Target, bacterial dihydrolipoamide acyltransferase: MATEIRIPKLGMSATEMTLVEWMFGDGEEVAKGDVIYTVETDKSTTEIEAQASGTIHPTGEEGKVYKVGDLIGTID

Starting nanobody binder, numbered sequentially along the chain: QVQLQESGGGLVQAGGSLRLSCAASGSSISNRDGGWYRQAPGKEREFVAAIDKSGLKGYADSVKGRFTISRDNAKNTVYLQMNSLKPEDTAVYYCAVDEPGSLIWDYWGQGTQVTVSS

Structure prediction before any mutation:
């Protein structure tokens, strides 16, 4: 039912990145393709787009370091 | 085990468009993440775009709004649509895919040259 939001693979060898900012709050509606959060590696910031439309439920904390593949939210 | 072959590169004038293809063989990419990187002469290879197996997409700041990554699992291919090309986009473009569950990019293509003239 829910679409998982997970930390993506973005660097050649980086396995961790910082969740910088959510663009939407818990319970807000997002459309597929909306930028929903940004992450930062040592050298770059990347905008991540929603893969589905629905109600977003962020669970990851801004400023916290996560590993590639960590669950940081859902879209219902 | 997976071999990747890029195509679609070439010479294009600034403001133009190109579509890169990354055809995979040897194994299905349906459960793998895909990505595009580029390397200009004298510079380090840099991230351009990625798409994970669920369809989540990410873009470098320098290309957002101009480039679109996509995948067609039935054709075992990852794409990069490049619009509004600039001379600074000139580079060799490499595609990559992972082994399922890997934290790194396990397989790389040989690269395709993109040259954007002013």
């Amino acid at each position: 039912m829910a679409t998982e939001i997970r930390i993506p693979k973005l660097g050649m060898s980086a396995t961790e990145m910082t969740l910088v900012e959510w663009m939407f709050g818990d319970g807000e509606e997002v459309a597929k393709g909306d930028v929903i959060y940004t992450v930062e590696t040592d050298k770059s910031t990347t905008e991540i787009e929603a893969q589905a439309s629905g109600t977003i439920h962020p669970t990851g904390e801004e400023g916290k370091v996560y590993k590639v593949g960590d669950l940081i939210g859902t879209i219902d | 085990q997976v071999q990747l072959q890029e195509s679609g590169g070439g010479l294009v004038q600034a403001g133009g468009s190109l579509r890169l293809s990354c055809a995979a063989s040897g194994s299905s990419i349906s459960n793998r993440d895909g990505g595009w990187y580029r390397q200009a002469p004298g510079k380090e290879r840099e991230f351009v775009a990625a798409i994970d197996k669920s369809g989540l997409k990410g873009y470098a700041d320098s290309v957002k709004g101009r480039f679109t990554i996509s995948r067609d699992n039935a054709k075992n291919t990852v794409y990069l649509q490049m619009n509004s090309l600039k001379p600074e986009d000139t580079a060799v473009y490499y595609c990559a895919v992972d082994e399922p569950g890997s934290l790194i990019w396990d397989y790389w293509g040989q690269g395709t040259q993109v040259t954007v003239s002013s």

All structures and binding effects described here were predicted by computation, and none was measured in a laboratory.

## Step 1: S54D

The S54D mutant was predicted to bind the target less avidly than the starting design. The binder's S54, in CDR2, had formed a hydrogen bond with target Q51. The variant could not be placed reliably on the target, so any cost of the added bulk and negative charge remained an inference. The starting sequence stayed as the working design.

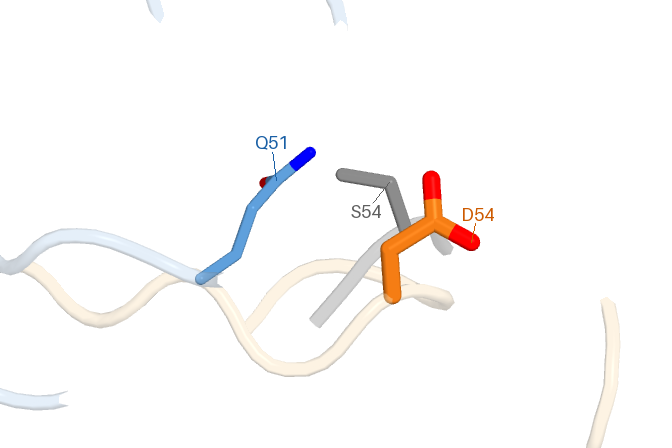
S54D beside target Q51, with the old side chain in gray, the new one in orange and target residues in blue. Each close-up shows one of several predicted models, with close polar atoms joined by dashes; only those that persist from model to model count as bonds in the text.

## Step 2: L103H

The L103H variant's affinity was estimated to be lower than that of the working design. In CDR3, L103 had rested against target T15 and V68, while its backbone hydrogen-bonded to target K9. No dependable binding mode emerged for the variant. A polar imidazole may have suited this partly nonpolar patch less well than leucine, which was retained.

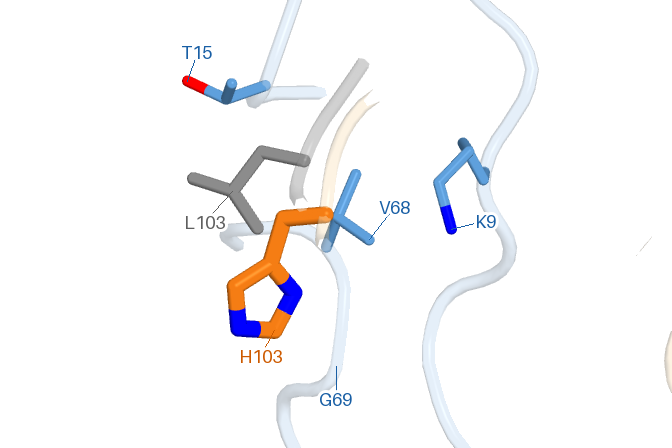
L103H with target K9, T15, V68 and G69.

## Step 3: A50W

A50W was computed to be strongly favorable for binding. In CDR2, A50 had only grazed target K9 and L10, whereas W50 lay against target P8, K9 and I48. The large indole probably filled space that alanine left empty, covering nonpolar surface that included the lysine's aliphatic stem.

Nearby contacts also shifted. The binder's I104 gained a backbone hydrogen bond to target K9 as L103 lost its own. Binder L56 lost contact with target P8, and binder Y59 lost its backbone pairing with target E47. A50W entered the working design.

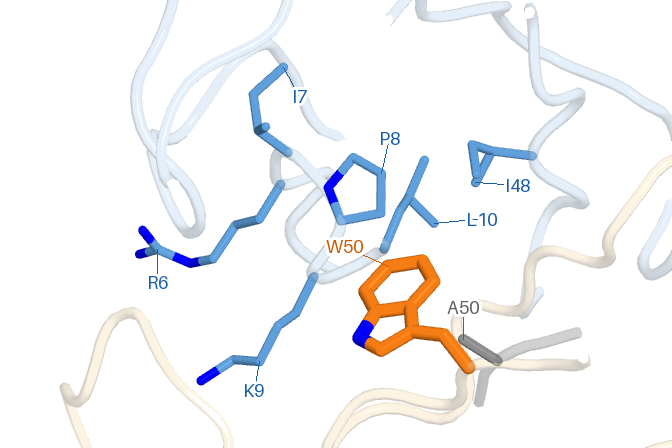
A50W among target R6, I7, P8, K9, L10 and I48.

## Step 4: D98Y and S102D

With D98Y and S102D together, predicted binding was much worse. Both CDR3 positions had engaged target K9, D98 through packing and a salt bridge and S102 through a backbone hydrogen bond. The variant's placement was uncertain. Removing the lysine's charge partner was a plausible cause, although the two effects could not be separated. Neither substitution was kept.

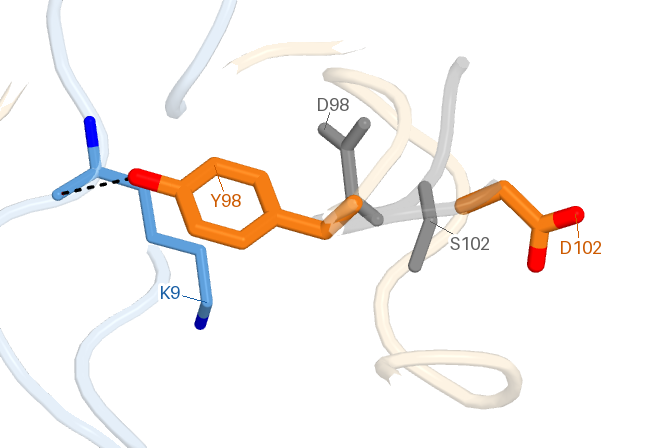
D98Y and S102D near target K9.

## Step 5: L56Y and L103G

L56Y with L103G left the nanobody a much weaker binder in the prediction. In CDR2, L56 had contacted target I5, R6, I48 and Q51, and in CDR3, L103 had covered target T15 and V68. No reliable complex was obtained. Glycine removed a packing side chain and tyrosine brought a hydroxyl to a largely nonpolar site, so either could have contributed. Both were discarded.

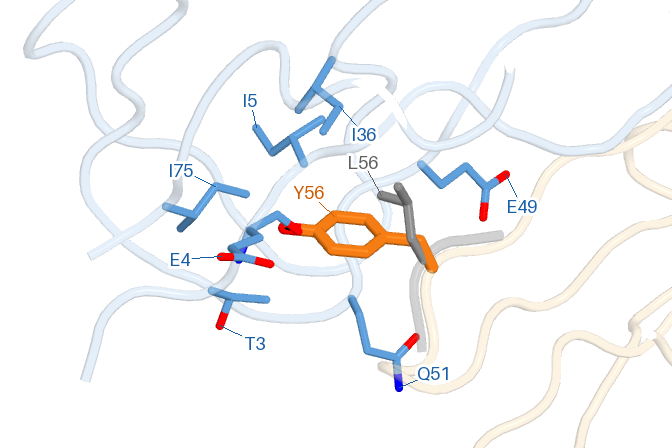
L56Y with target T3, E4, I5, I36, E49, Q51 and I75.

## Step 6: G55R and G58S

The mutant carrying G55R and G58S was expected to bind far less avidly than the working design. These CDR2 glycines had made only glancing contacts, G55 with target Q51 and G58 with target E47 and I48. The model could not settle on a binding mode. Glycine permits unusual backbone angles and close approach, so the new side chains may have distorted or crowded the loop, but neither could be blamed individually. The pair was dropped.

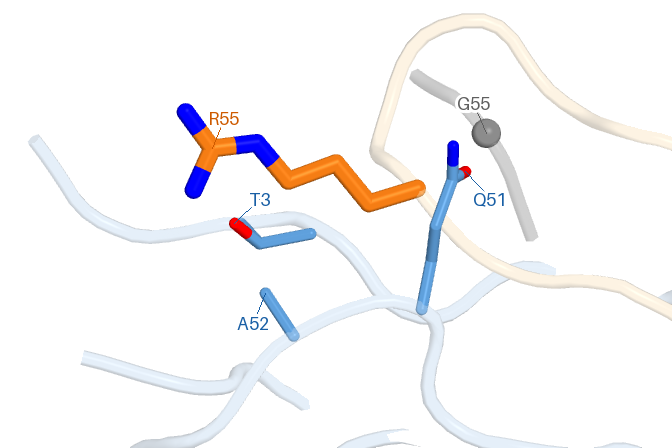
G55R near target T3, Q51 and A52.

## Step 7: S54Q

The S54Q variant's affinity was estimated to be far below that of the working design. Glutamine gave up the serine's hydrogen bond to target Q51, reaching instead to target T3 and E4 and hydrogen-bonding to the E4 backbone. These new contacts did not explain the size of the loss. Together with S54D, the result suggested that this CDR2 position preferred a small side chain, and serine stayed.

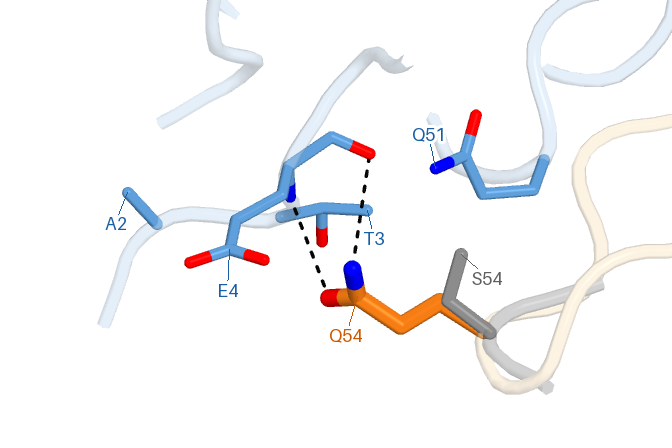
S54Q with target A2, T3, E4 and Q51.

## Step 8: S54R and D98T

S54R combined with D98T was predicted to be strongly unfavorable for binding. The substitutions replaced the CDR2 serine bonded to target Q51 and the CDR3 aspartate paired with target K9, and no trustworthy complex resulted. Either a bulky residue at 54 or the missing charge at 98 could have been responsible. The working design was unchanged.

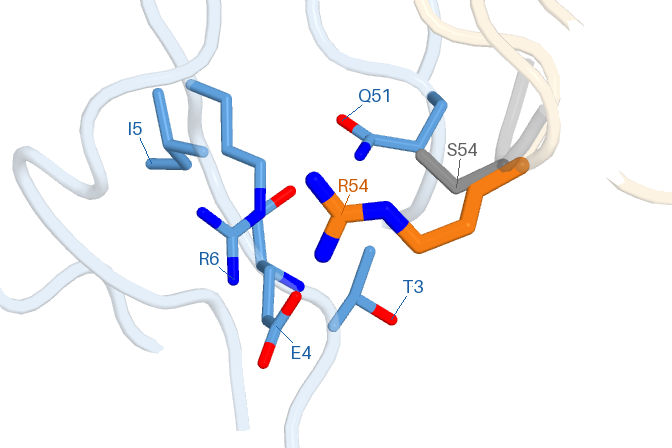
S54R laid onto the earlier design's pose, with target T3, E4, I5, R6 and Q51.

## Step 9: S102Y

For S102Y, the computed verdict was worse binding. Tyrosine preserved the backbone hydrogen bond from this CDR3 position to target K9, and its ring found no additional partner. The contacts therefore did not account for the decline, though a large side chain may have fitted the loop less comfortably. Serine was retained.

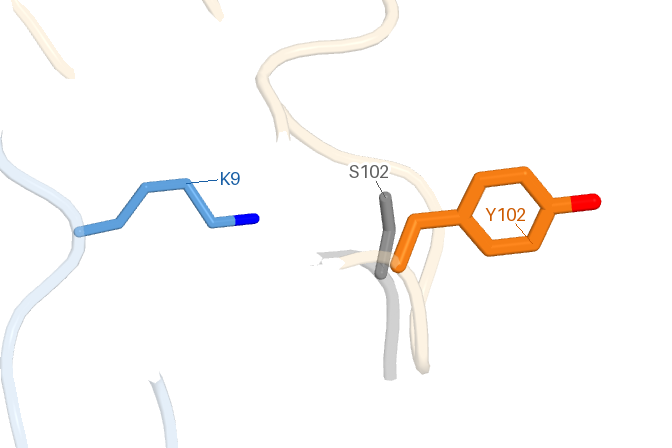
S102Y beside target K9.

## Step 10: Y59F

Y59F left the nanobody about as good a binder in the model. Both tyrosine and phenylalanine at this CDR2 position leaned against target E49, which suggested that the hydroxyl contributed little. With no gain, the working design kept Y59.

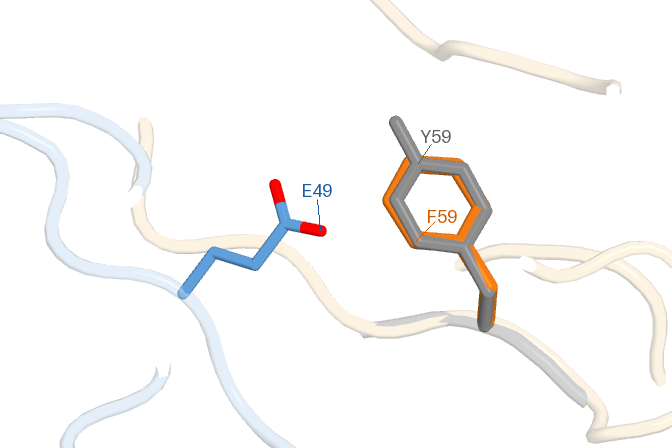
Y59F beside target E49.

## Step 11: D98F

The D98F mutant was predicted to bind much less avidly than the working design. Phenylalanine still touched target K9 but could not form the salt bridge. Binder W50 also lost contact with target K9, S54 its hydrogen bond to target Q51, and L56 its contact with target I48. This single substitution agreed with both earlier pairs that removed D98, suggesting that the CDR3 carboxylate helped anchor the whole interface. Aspartate stayed.

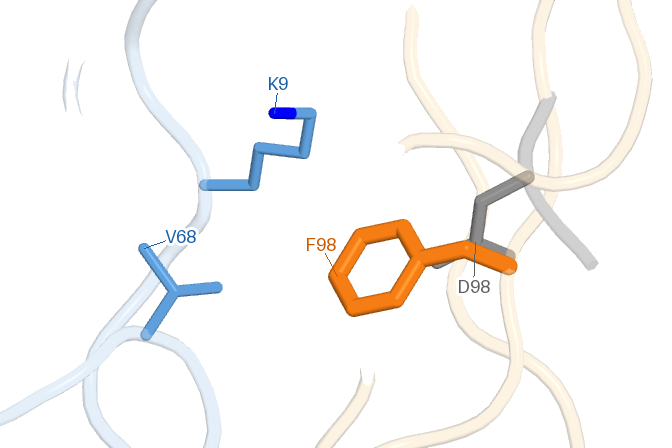
D98F with target K9 and V68.

## Step 12: K57T

The K57T variant's affinity was estimated to be far lower than that of the working design. In CDR2, K57 had formed a backbone-to-backbone hydrogen bond with E49 on a target strand. Threonine could in principle make the same bond, yet the variant had no well-defined position on the target. Loss of positive charge near the glutamate was one possible reason. K57T was not adopted.

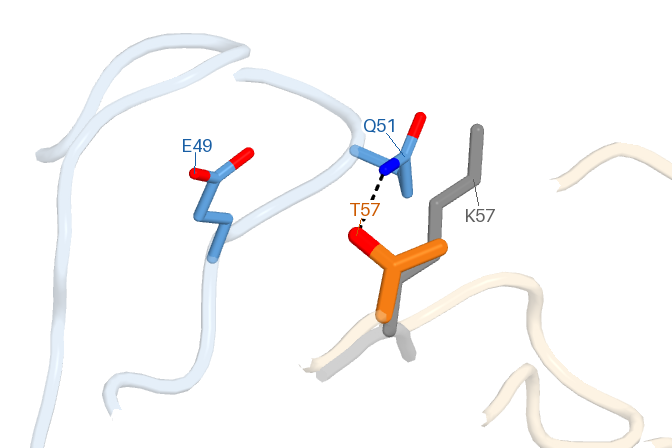
K57T near target E49 and Q51.

## Step 13: S102P

S102P was computed to be highly unfavorable for binding. The backbone of S102 had hydrogen-bonded to target K9, and the variant could not be positioned with any certainty. Proline restricts the backbone and lacks an amide hydrogen, so it may have disturbed the local shape of CDR3. As with tyrosine, the small serine was preferred and kept.

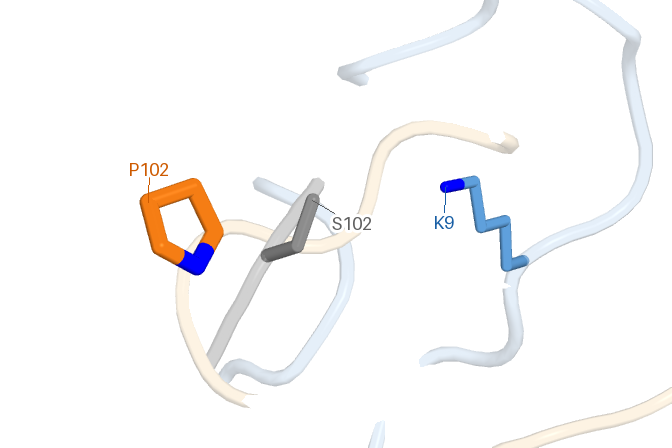
S102P beside target K9.

## Step 14: L56F

In a word, the prediction for L56F was better. Leucine at this CDR2 position had contacted target I5, R6, I48 and Q51. Phenylalanine left R6, kept the others and extended to target T3, I36, A50 and I75, apparently filling a hydrophobic hollow more completely. An aromatic ring thus fitted here, which pointed to the tyrosine hydroxyl or L103G as the difficulty in step 5.

The binder's Y37 gained contact with target G11, W50 reached target L10, and L103 recovered its backbone hydrogen bond to target K9. Binder S54 lost its hydrogen bond to target Q51, so that bond appeared dispensable. L56F joined the working design.

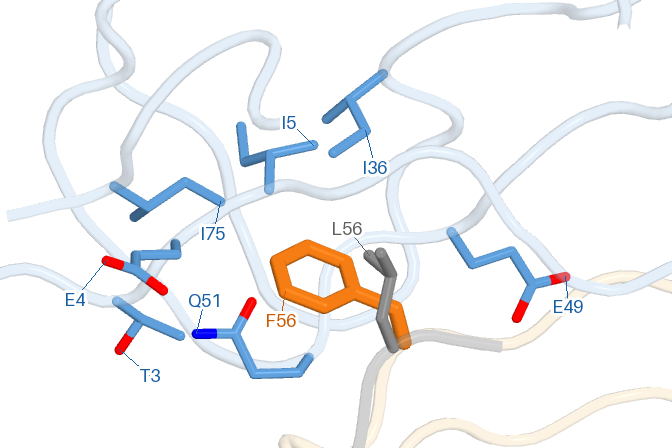
L56F among target T3, E4, I5, I36, E49, Q51 and I75.

## Step 15: K57H and Y59L

K57H with Y59L was predicted to leave the nanobody a far weaker binder. In CDR2, H57 kept the backbone pairing with target E49 and added packing and another hydrogen bond to it. L59, however, lost the tyrosine's contact with E49 and only brushed target T46 and E47. The reduced positive charge at 57, the lost packing at 59, or both may have outweighed the additions. Neither substitution was carried forward.

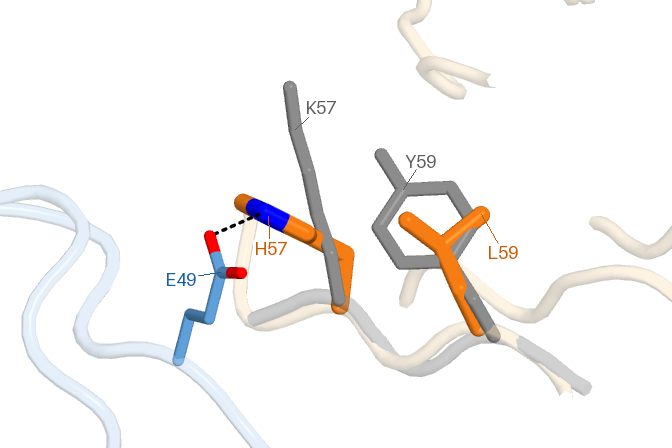
K57H and Y59L beside target E49.

## Step 16: G58A and I104F

The mutant combining G58A and I104F was expected to bind more avidly than the working design. In CDR2, G58 had skimmed target T46, E47 and I48, whereas A58 sat against I48. In CDR3, F104 contacted target T15 in place of the isoleucine's backbone hydrogen bond to target K9. Binder Y37 lost its hydrogen bond to the target L10 backbone, and W50 lost contact with L10. Added nonpolar packing plausibly outweighed these losses, although neither substitution could be credited alone. Both entered the working design.

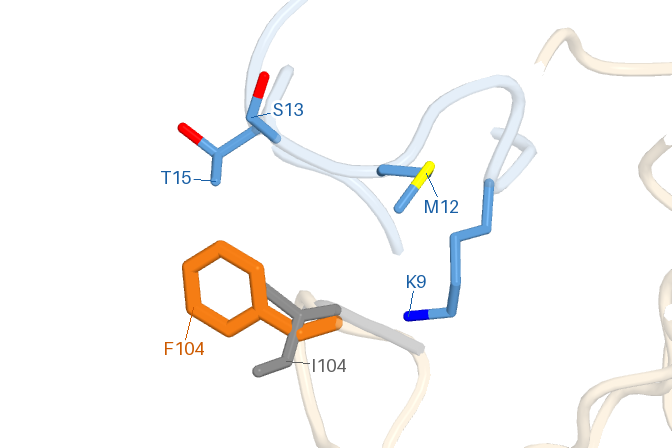
I104F with target K9, M12, S13 and T15.

## Step 17: F104D

The F104D variant's affinity was estimated to be lower than that of the working design. Aspartate restored the backbone hydrogen bond to target K9 but gave up the contact with target T15. This suggested that nonpolar packing suited the CDR3 position better than a carboxylate, without establishing that phenylalanine surpassed the original isoleucine. F104 was retained.

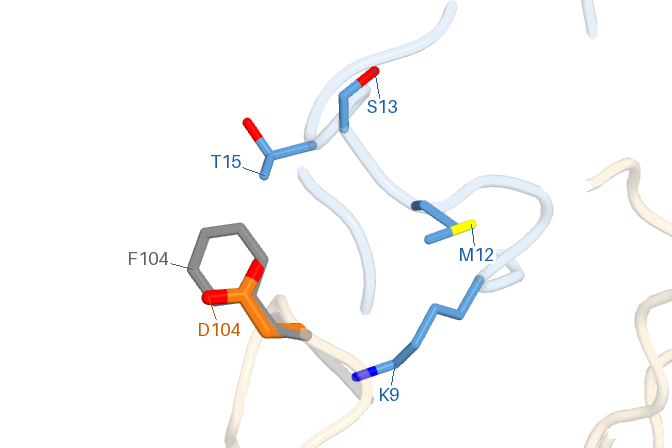
F104D with target K9, M12, S13 and T15.

## Step 18: K57R and Y59R

K57R with Y59R was computed to be roughly neutral for binding. Both CDR2 arginines formed salt bridges with target E49. R57 preserved the backbone pairing, while R59 gave up the tyrosine's packing against E49. The charge pairs may simply have offset that lost packing and the cost of shedding water. The working design stayed as it was.

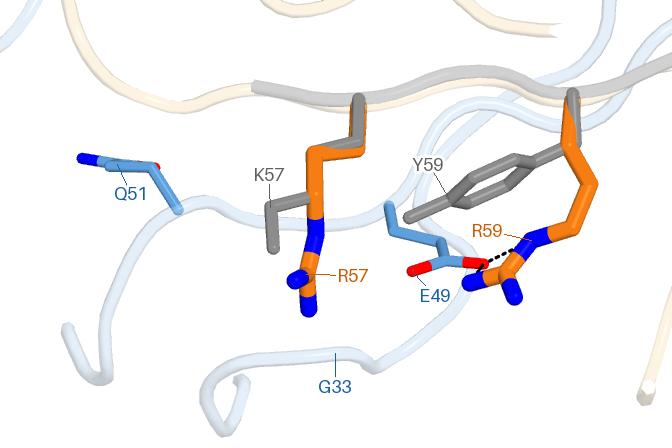
K57R and Y59R with target G33, E49 and Q51.

## The final design and the target's preferences

The best design, from step 16, carried A50W, L56F, G58A and I104F. It was predicted to bind far better than the starting nanobody, with a confidently modelled interface.

Final sequence: QVQLQESGGGLVQAGGSLRLSCAASGSSISNRDGGWYRQAPGKEREFVAWIDKSGFKAYADSVKGRFTISRDNAKNTVYLQMNSLKPEDTAVYYCAVDEPGSLFWDYWGQGTQVTVSS

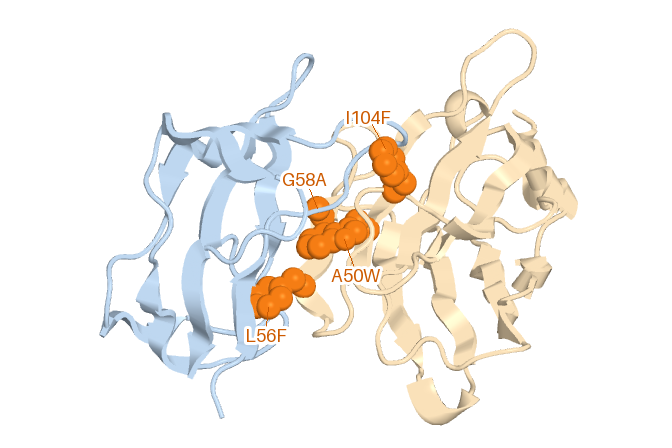
The final complex, with the target in pale blue, the binder in pale orange and the side chains that differ from the start as orange spheres.

The predictions favored large hydrophobic side chains in CDR2: W50 against target P8, K9 and I48, and F56 in the hollow lined by target I5, I36, I48 and I75. In CDR3, they favored acidic D98 opposite target K9, with nonpolar L103 against target T15 and V68 and F104 beside T15. A58, next to target I48, was favored only as tested with F104.

Along the target's E49 strand, the predictions were consistent with a long basic residue at binder position 57, paired through its backbone. Position 59 accepted either aromatic residue tried, or arginine alongside R57. Other binder contacts went untested: Y37, R45 and W108 against target M12, F47 against target L10, W105 against target K9, and the K64 salt bridge to target E47.

The predictions argued against removing the charge at 98, enlarging S54 or S102, and placing threonine at 57, histidine at 103 or aspartate at 104. New hydrogen bonds and salt bridges did not by themselves improve predicted binding, whereas every gain came with added nonpolar contact.